Nanobody design against Streptomyces CchlQ

Target sequence, which may be one domain of CchlQ: MYIEFIAAVGRCHTRLRGIAQAQDPAVDPDLAARAALDEAAVHEVRERFFIDASADVAGAGQAMFQQLRAVQRVVGTGATHTSPAFHDAYHPYLDMVWAYRVAVRGELKDRTFSPASFGWDAWDGRERCPVCREELTAGA

Starting nanobody sequence: DVQLQASGGGSVQAGGSLRLSCVASQNISSFNSMGWYRQVPGSQRERVALIAIGLIKYAGSVEGRFTISRDNAKNSIYLQMNNLKPEDSAVYYCRADTEEPYWGQGTQVTVSS

The site is mostly helical and strongly charged. Target Asp95 forms salt bridges with binder Arg47 in the framework and Lys57 in CDR2, while target Arg69 and Arg73 pair with binder Glu99 in CDR3. Binder Asn32 in CDR1 hydrogen-bonds to target Gln66 and Gln67, and binder Arg95 in CDR3 to the backbone of target Asp88. Both chains are numbered sequentially, without an antibody scheme. All structures and outcomes here are computed, not measured. Each mutant is built on the best design so far and compared with it.

Leu55Phe changes a CDR2 residue that rests against target Asp95. After this mutation, the binder is predicted to hold on about as tightly as the starting design, which is kept. The pose shifts and the ring also reaches target Trp98 and Ala99, but the wider contact brings no clear gain.

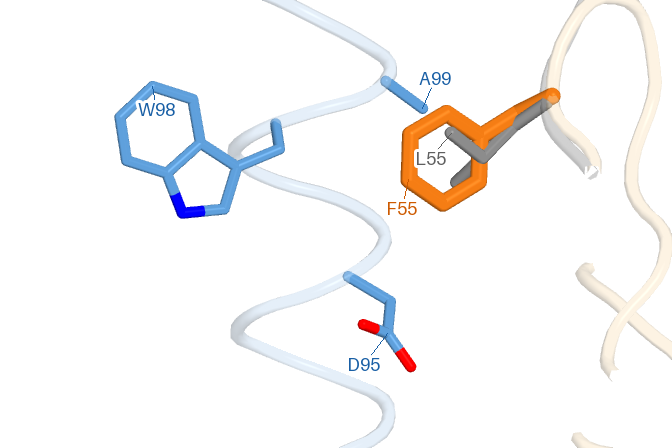
Leu55Phe with target Asp95, Trp98 and Ala99, showing the old side chain in gray, the new one in orange and target residues in blue. In every panel, a dashed line is a polar contact in that particular model; the discussion ignores those that don't recur across predictions.

Leu55Phe/Asp97Asn/Glu100Thr adds two CDR3 mutations to that change. Binder Asp97 lies against target Pro92, and Glu100 grazes target Arg73. Following these mutations, the binder is expected to bind more tightly, and all three are carried forward. Phe55 meets target Asp95 and Ala99, Asn97 stays on Pro92, and Thr100 has no lasting contact. Binder Arg47 gains contact and a hydrogen bond with target His91, and binder Arg95 settles against target Asp88. Shedding negative charge near an acidic surface may help, though this mutant cannot apportion the credit.

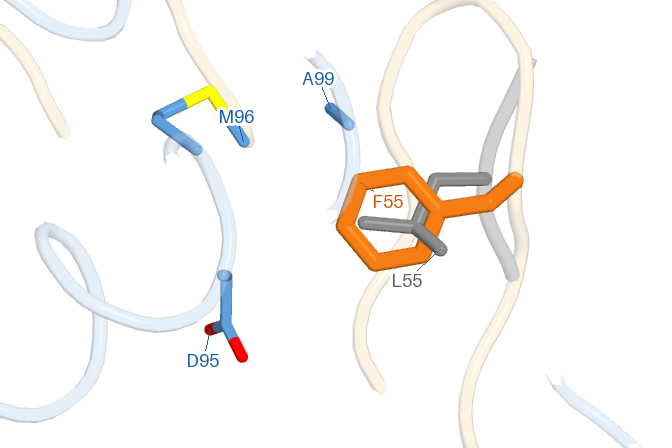
Leu55Phe with target Asp95, Met96 and Ala99.

Ser29Asp alters a CDR1 residue with no regular target contact. The predicted result is much worse binding, with no dependable placement of the nanobody. The contacts do not explain this, though the added charge or a change in loop shape could.

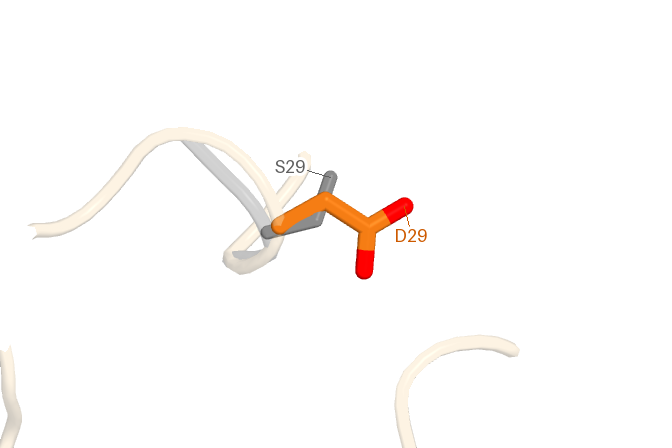
Ser29Asp on the earlier pose, with no target residue close enough to draw.

In Lys57Ala/Ala59Val/Thr98Ile, binder Lys57 starts out paired with target Asp95 and touching Trp120. Ala59 in CDR2 is off the interface, and the backbone of Thr98 in CDR3 hydrogen-bonds to target Gln67. After these mutations, the modelled hold is far looser, and the binding position is uncertain. Losing the lysine's salt bridge is a plausible cause, but the other mutations may contribute.

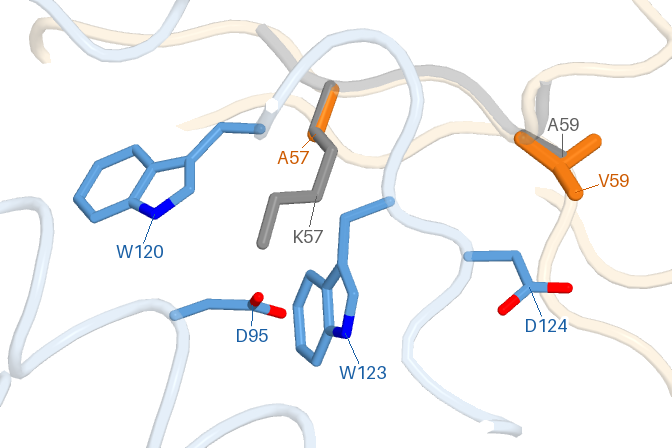
Lys57Ala and Ala59Val on the earlier pose, with target Asp95, Trp120, Trp123 and Asp124.

Phe55Tyr adds a hydroxyl to the ring that touches target Asp95 and Ala99. Following this mutation, the binder should bind about as tightly as before, according to the prediction, so Phe55 stays. In a shifted pose, the tyrosine also reaches target Trp98 and binder Ala52 meets target Met96, while binder Arg47 loses its hydrogen bond to target His91. The position seems to accept either ring.

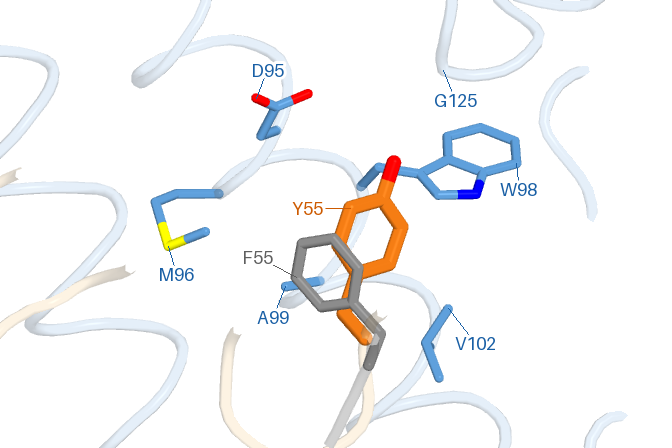
Phe55Tyr with target Asp95, Met96, Trp98 and Ala99.

Leu50Met/Tyr58Trp/Asn97His replaces a CDR2 leucine against target Asp95, a CDR2 tyrosine with no lasting contact, and the asparagine on target Pro92. This mutant is computed to bind much worse and cannot be positioned reliably. All three side chains become longer or bulkier, so crowding is possible, but none can be singled out.

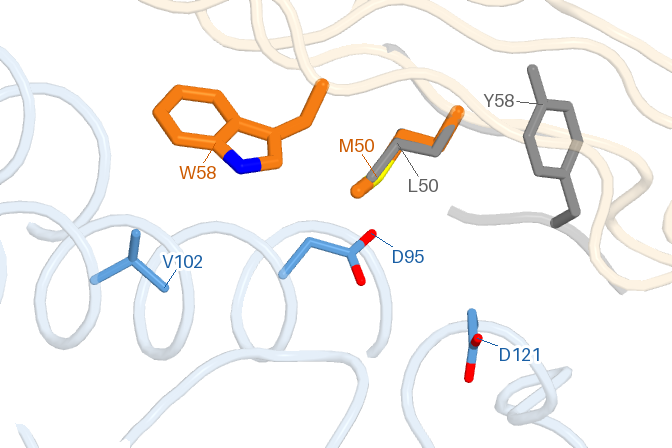
Tyr58Trp and Leu50Met on the earlier pose, with target Asp95, Val102 and Asp121.

Ile56Thr changes a CDR2 residue that makes no consistent contact with the target. After this mutation, the binder is predicted to hold on more tightly, and the mutant becomes the best design so far. Thr56 makes no consistent contact either, and binder Arg47 loses its hydrogen bond to target His91, so the contacts do not account for the gain. A smaller, polar residue may suit the loop that presents binder Phe55 and Lys57.

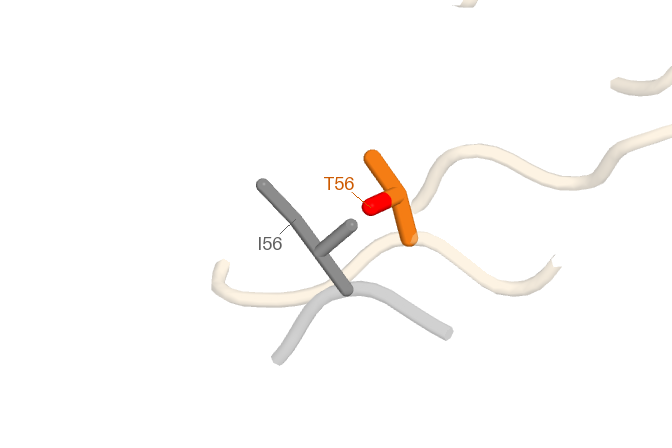
Ile56Thr, with no target residue close enough to draw.

Ala52Lys replaces a small CDR2 residue that only brushes target Met96. Following this mutation, the binder is expected to bind far less tightly, with no clear docking position. A long, charged side chain probably fits poorly beside the nonpolar methionine, even with target Asp95 nearby.

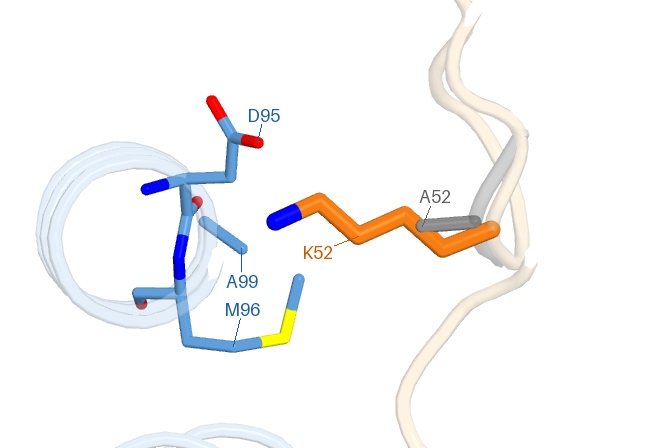
Ala52Lys on the earlier pose, with target Asp95, Met96 and Ala99.

Ser29Asn/Phe55Leu/Asn97Asp changes the noncontacting CDR1 serine and restores two starting residues. Binder Phe55 now covers target Asp95, Met96 and Ala99, and Asn97 touches Pro92. The prediction for this mutant is much worse binding. The pose moves, leaving Leu55 on target Trp98 and Ala99, Asp97 still on Pro92, and Asn29 without a partner. Binder Arg47 comes off target His91, and binder Arg95 no longer lies against target Asp88. This undoes contacts gained with the earlier triple mutant, although the responsible mutation is not isolated.

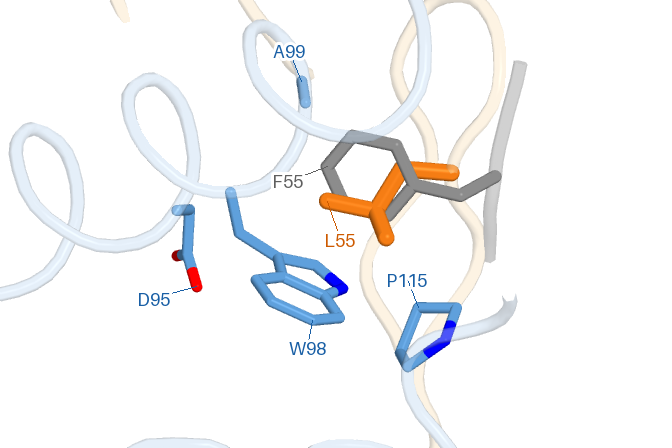
Phe55Leu with target Asp95, Trp98, Ala99 and Pro115.

Arg95Tyr replaces the binder arginine that lies against target Asp88 and hydrogen-bonds to its backbone. After this mutation, the computed hold is far looser, and no trustworthy complex emerges. Tyrosine lacks the positive charge and flexible reach that probably suit arginine to this acidic spot.

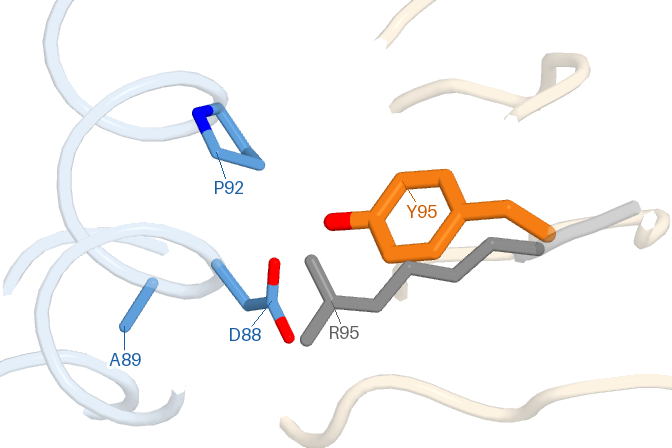
Arg95Tyr on the earlier pose, with target Asp88, Ala89 and Pro92.

Leu50Tyr enlarges the leucine resting against target Asp95. Following this mutation, the binder is predicted to bind less tightly. Tyr50 keeps the contact and adds a hydrogen bond to Asp95. The pose shifts, bringing binder Phe55 to target Trp120 and binder Lys57 to Trp120 and Trp123. The ring may push the nanobody out of a better fit, at a cost the new contacts do not repay.

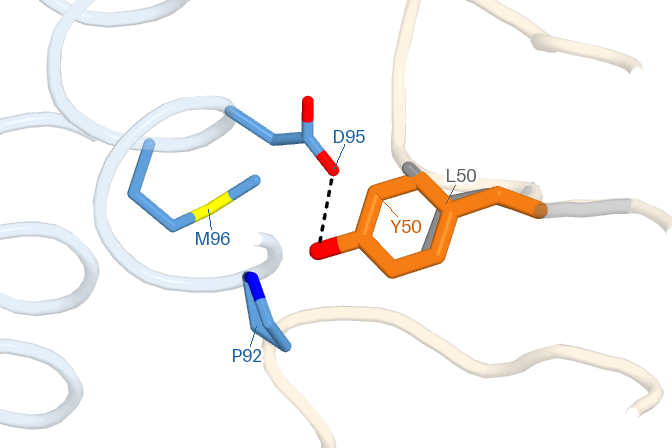
Leu50Tyr with target Pro92, Asp95 and Met96.

Asn97Phe puts an aromatic ring in place of the asparagine touching target Pro92. This mutant is modelled as binding much worse, and its placement is unreliable. Aromatic rings often stack well on proline, but this position may be too cramped or too polar for one.

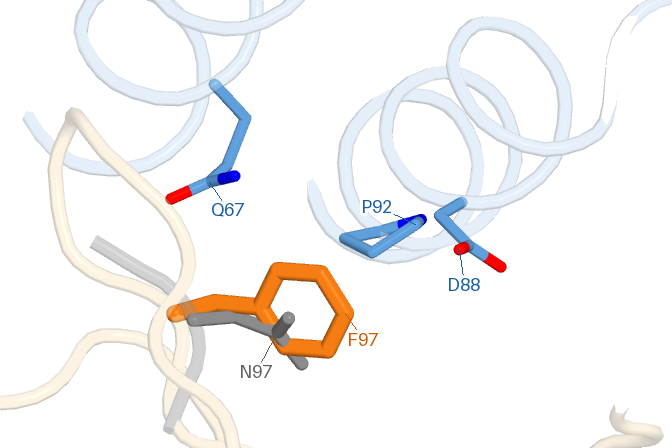
Asn97Phe on the earlier pose, with target Gln67, Asp88 and Pro92.

Asn32Ser/Phe55Tyr/Glu99Asp spans all three CDRs. Binder Asn32 touches target Ala63 and Met96 and hydrogen-bonds to Gln66 and Gln67. Phe55 covers target Asp95, Met96 and Ala99, and binder Glu99 bridges target Arg69 and Arg73. After these mutations, the binder is expected to hold on far more loosely. In the shifted pose, Ser32 keeps the asparagine's partners and adds hydrogen bonds involving backbone atoms. Tyr55 trades target Met96 for Trp98, and binder Ala52 meets Met96. Asp99 pairs only with target Arg73. The shorter acid's loss of Arg69 is a reasonable suspect, though the serine is not cleared.

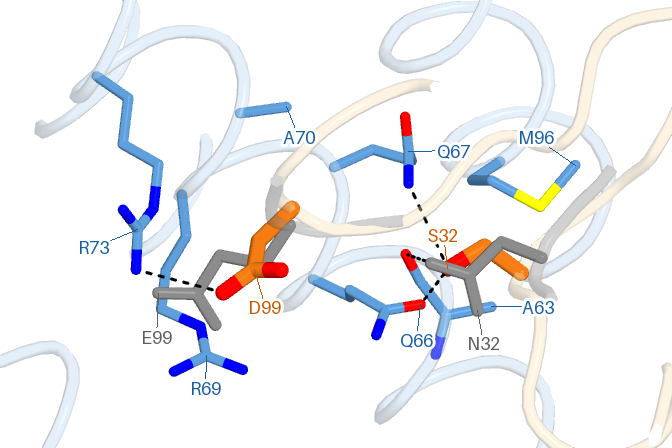
Asn32Ser and Glu99Asp with target Ala63, Gln66, Gln67, Arg69, Arg73 and Met96.

Asn97Asp, on its own, restores the starting charge beside target Pro92. Following this mutation, predicted binding is far weaker. Asp97 still touches Pro92, but the pose shifts, binder Glu99 meets target Gln66, and binder Arg95 no longer lies against target Asp88. The two side chains are almost the same shape, so charge is the likely problem, perhaps through repulsion from Asp88. This suggests that Asp97Asn supplied much of the earlier triple mutant's gain.

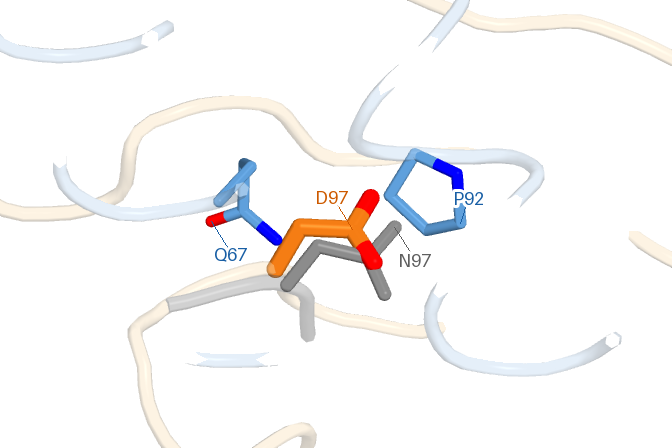
Asn97Asp with target Gln67 and Pro92.

Asn32Ser/Thr98Asp/Glu99Asp changes the binder residues that hydrogen-bond to target Gln66 and Gln67, along with the glutamate paired with target Arg69 and Arg73. The computed outcome is much worse binding, with no settled arrangement of the two proteins. Asn32Ser and Glu99Asp were both in an earlier mutant that fared badly, so the effect of Thr98Asp remains unknown.

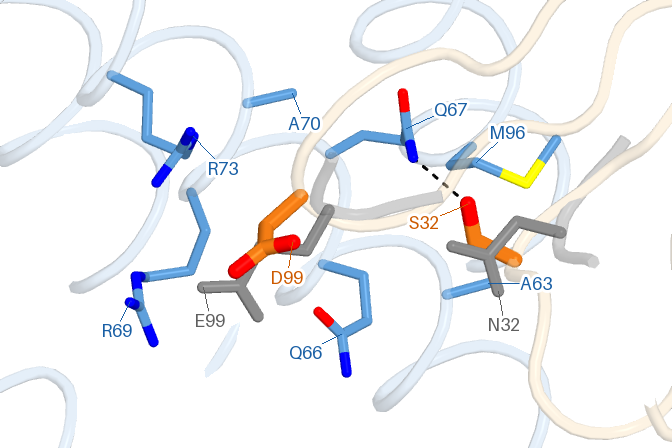
Asn32Ser and Glu99Asp with target Ala63, Gln66, Gln67, Arg69, Arg73 and Met96.

Lys57Tyr replaces the lysine that forms a salt bridge with target Asp95. After this mutation, the predicted hold is far looser, and the nanobody cannot be placed with confidence. Both alanine and tyrosine remove the positive charge here, and this single mutation strengthens the inference that the salt bridge matters.

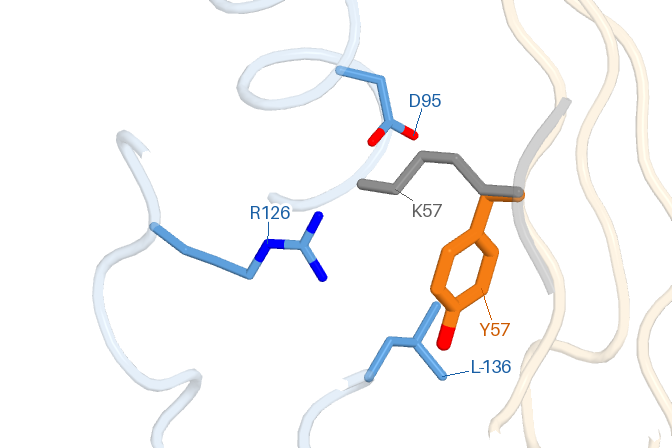
Lys57Tyr on the earlier pose, with target Asp95, Arg126 and Leu136.

Leu50Tyr/Lys57Trp/Arg95Tyr puts aromatic rings at two binder positions that meet target Asp95 and one that meets target Asp88. Following these mutations, the binder is expected to bind far less tightly, again without a credible docking position. Each tyrosine was unfavorable alone, and tryptophan cannot replace the lysine's charge, so several penalties probably combine.

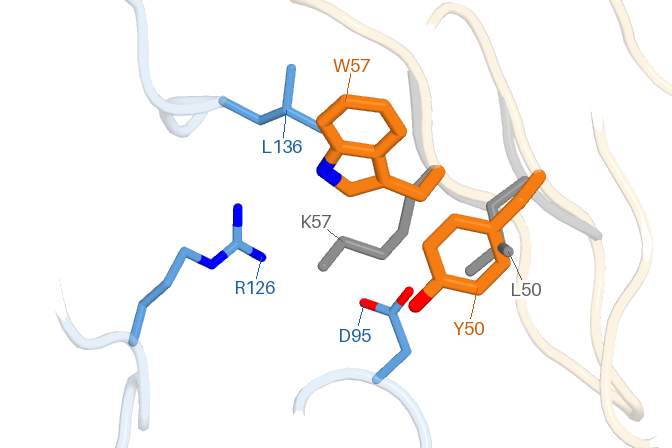
Lys57Trp and Leu50Tyr on the earlier pose, with target Asp95, Arg126 and Leu136.

In Tyr58Thr/Arg95Thr/Thr100Arg, binder Tyr58 starts out grazing target Leu136, Arg95 holds target Asp88, and Thr100 lightly touches target Arg73. This mutant is predicted to bind much worse. None of the new residues keeps a regular contact. As the pose moves, binder Arg47, Ala52 and Lys57 meet target Trp123, Met96 and Trp120 respectively, but binder Glu99 loses target Arg69. Removing binder Arg95 is a likely cause, and Arg100 may also be repelled by the target's arginines.

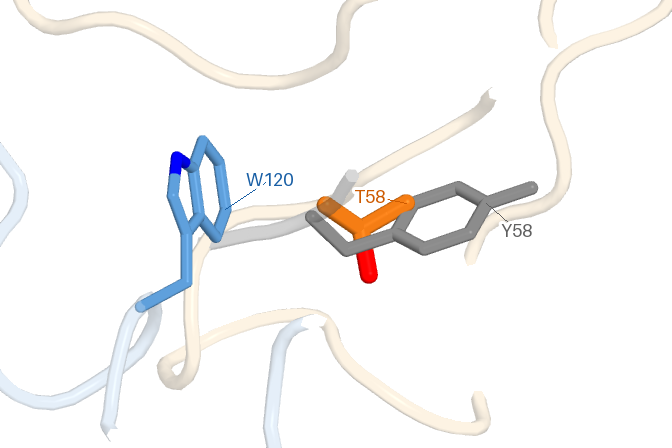
Tyr58Thr with target Trp120.

The best design overall is Leu55Phe/Ile56Thr/Asp97Asn/Glu100Thr. Its predicted binding is far better than that of the starting nanobody, with moderate confidence in the modelled interface.

Final sequence: DVQLQASGGGSVQAGGSLRLSCVASQNISSFNSMGWYRQVPGSQRERVALIAIGFTKYAGSVEGRFTISRDNAKNSIYLQMNNLKPEDSAVYYCRANTETPYWGQGTQVTVSS

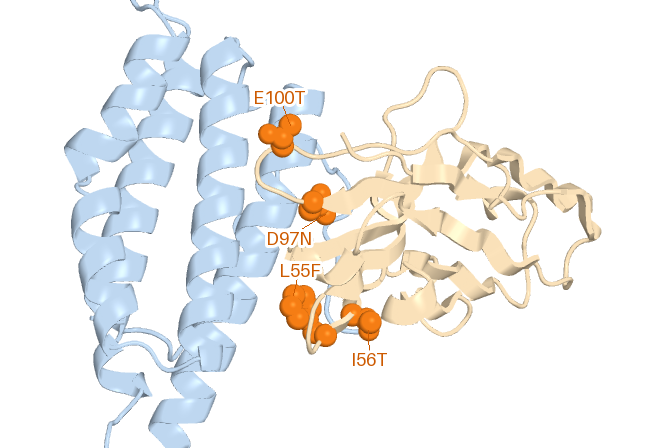
The final complex, with the target in pale blue, the binder in pale orange and side chains that differ from the start as orange spheres.

The predictions favor a binder that matches this target's charges. On the acidic side, they favor Lys57 facing target Asp95 and Arg95 against target Asp88. Binder Arg47 and Arg45 also form salt bridges with Asp95 and Asp88 respectively, and binder Gln44 touches target Pro84, though none of these three was mutated. On the basic side, binder Glu99 has the length to reach both target Arg69 and Arg73, while binder Asn32 and the Thr98 backbone hydrogen-bond to the target's glutamines. The evidence for these last three positions comes only from combined mutations.

Beside target Pro92, binder position 97 does best with a small, neutral, polar side chain, namely asparagine. In CDR2, the predictions favor leucine at 50, a small alanine at 52 and threonine at 56, while 55 tolerates leucine, phenylalanine or tyrosine. They argue against aspartate at binder positions 29 or 97, lysine at 52, and aromatic rings at 50, 57, 95 or 97. Extra contacts alone are a poor guide here, since several mutants gain them without any predicted benefit.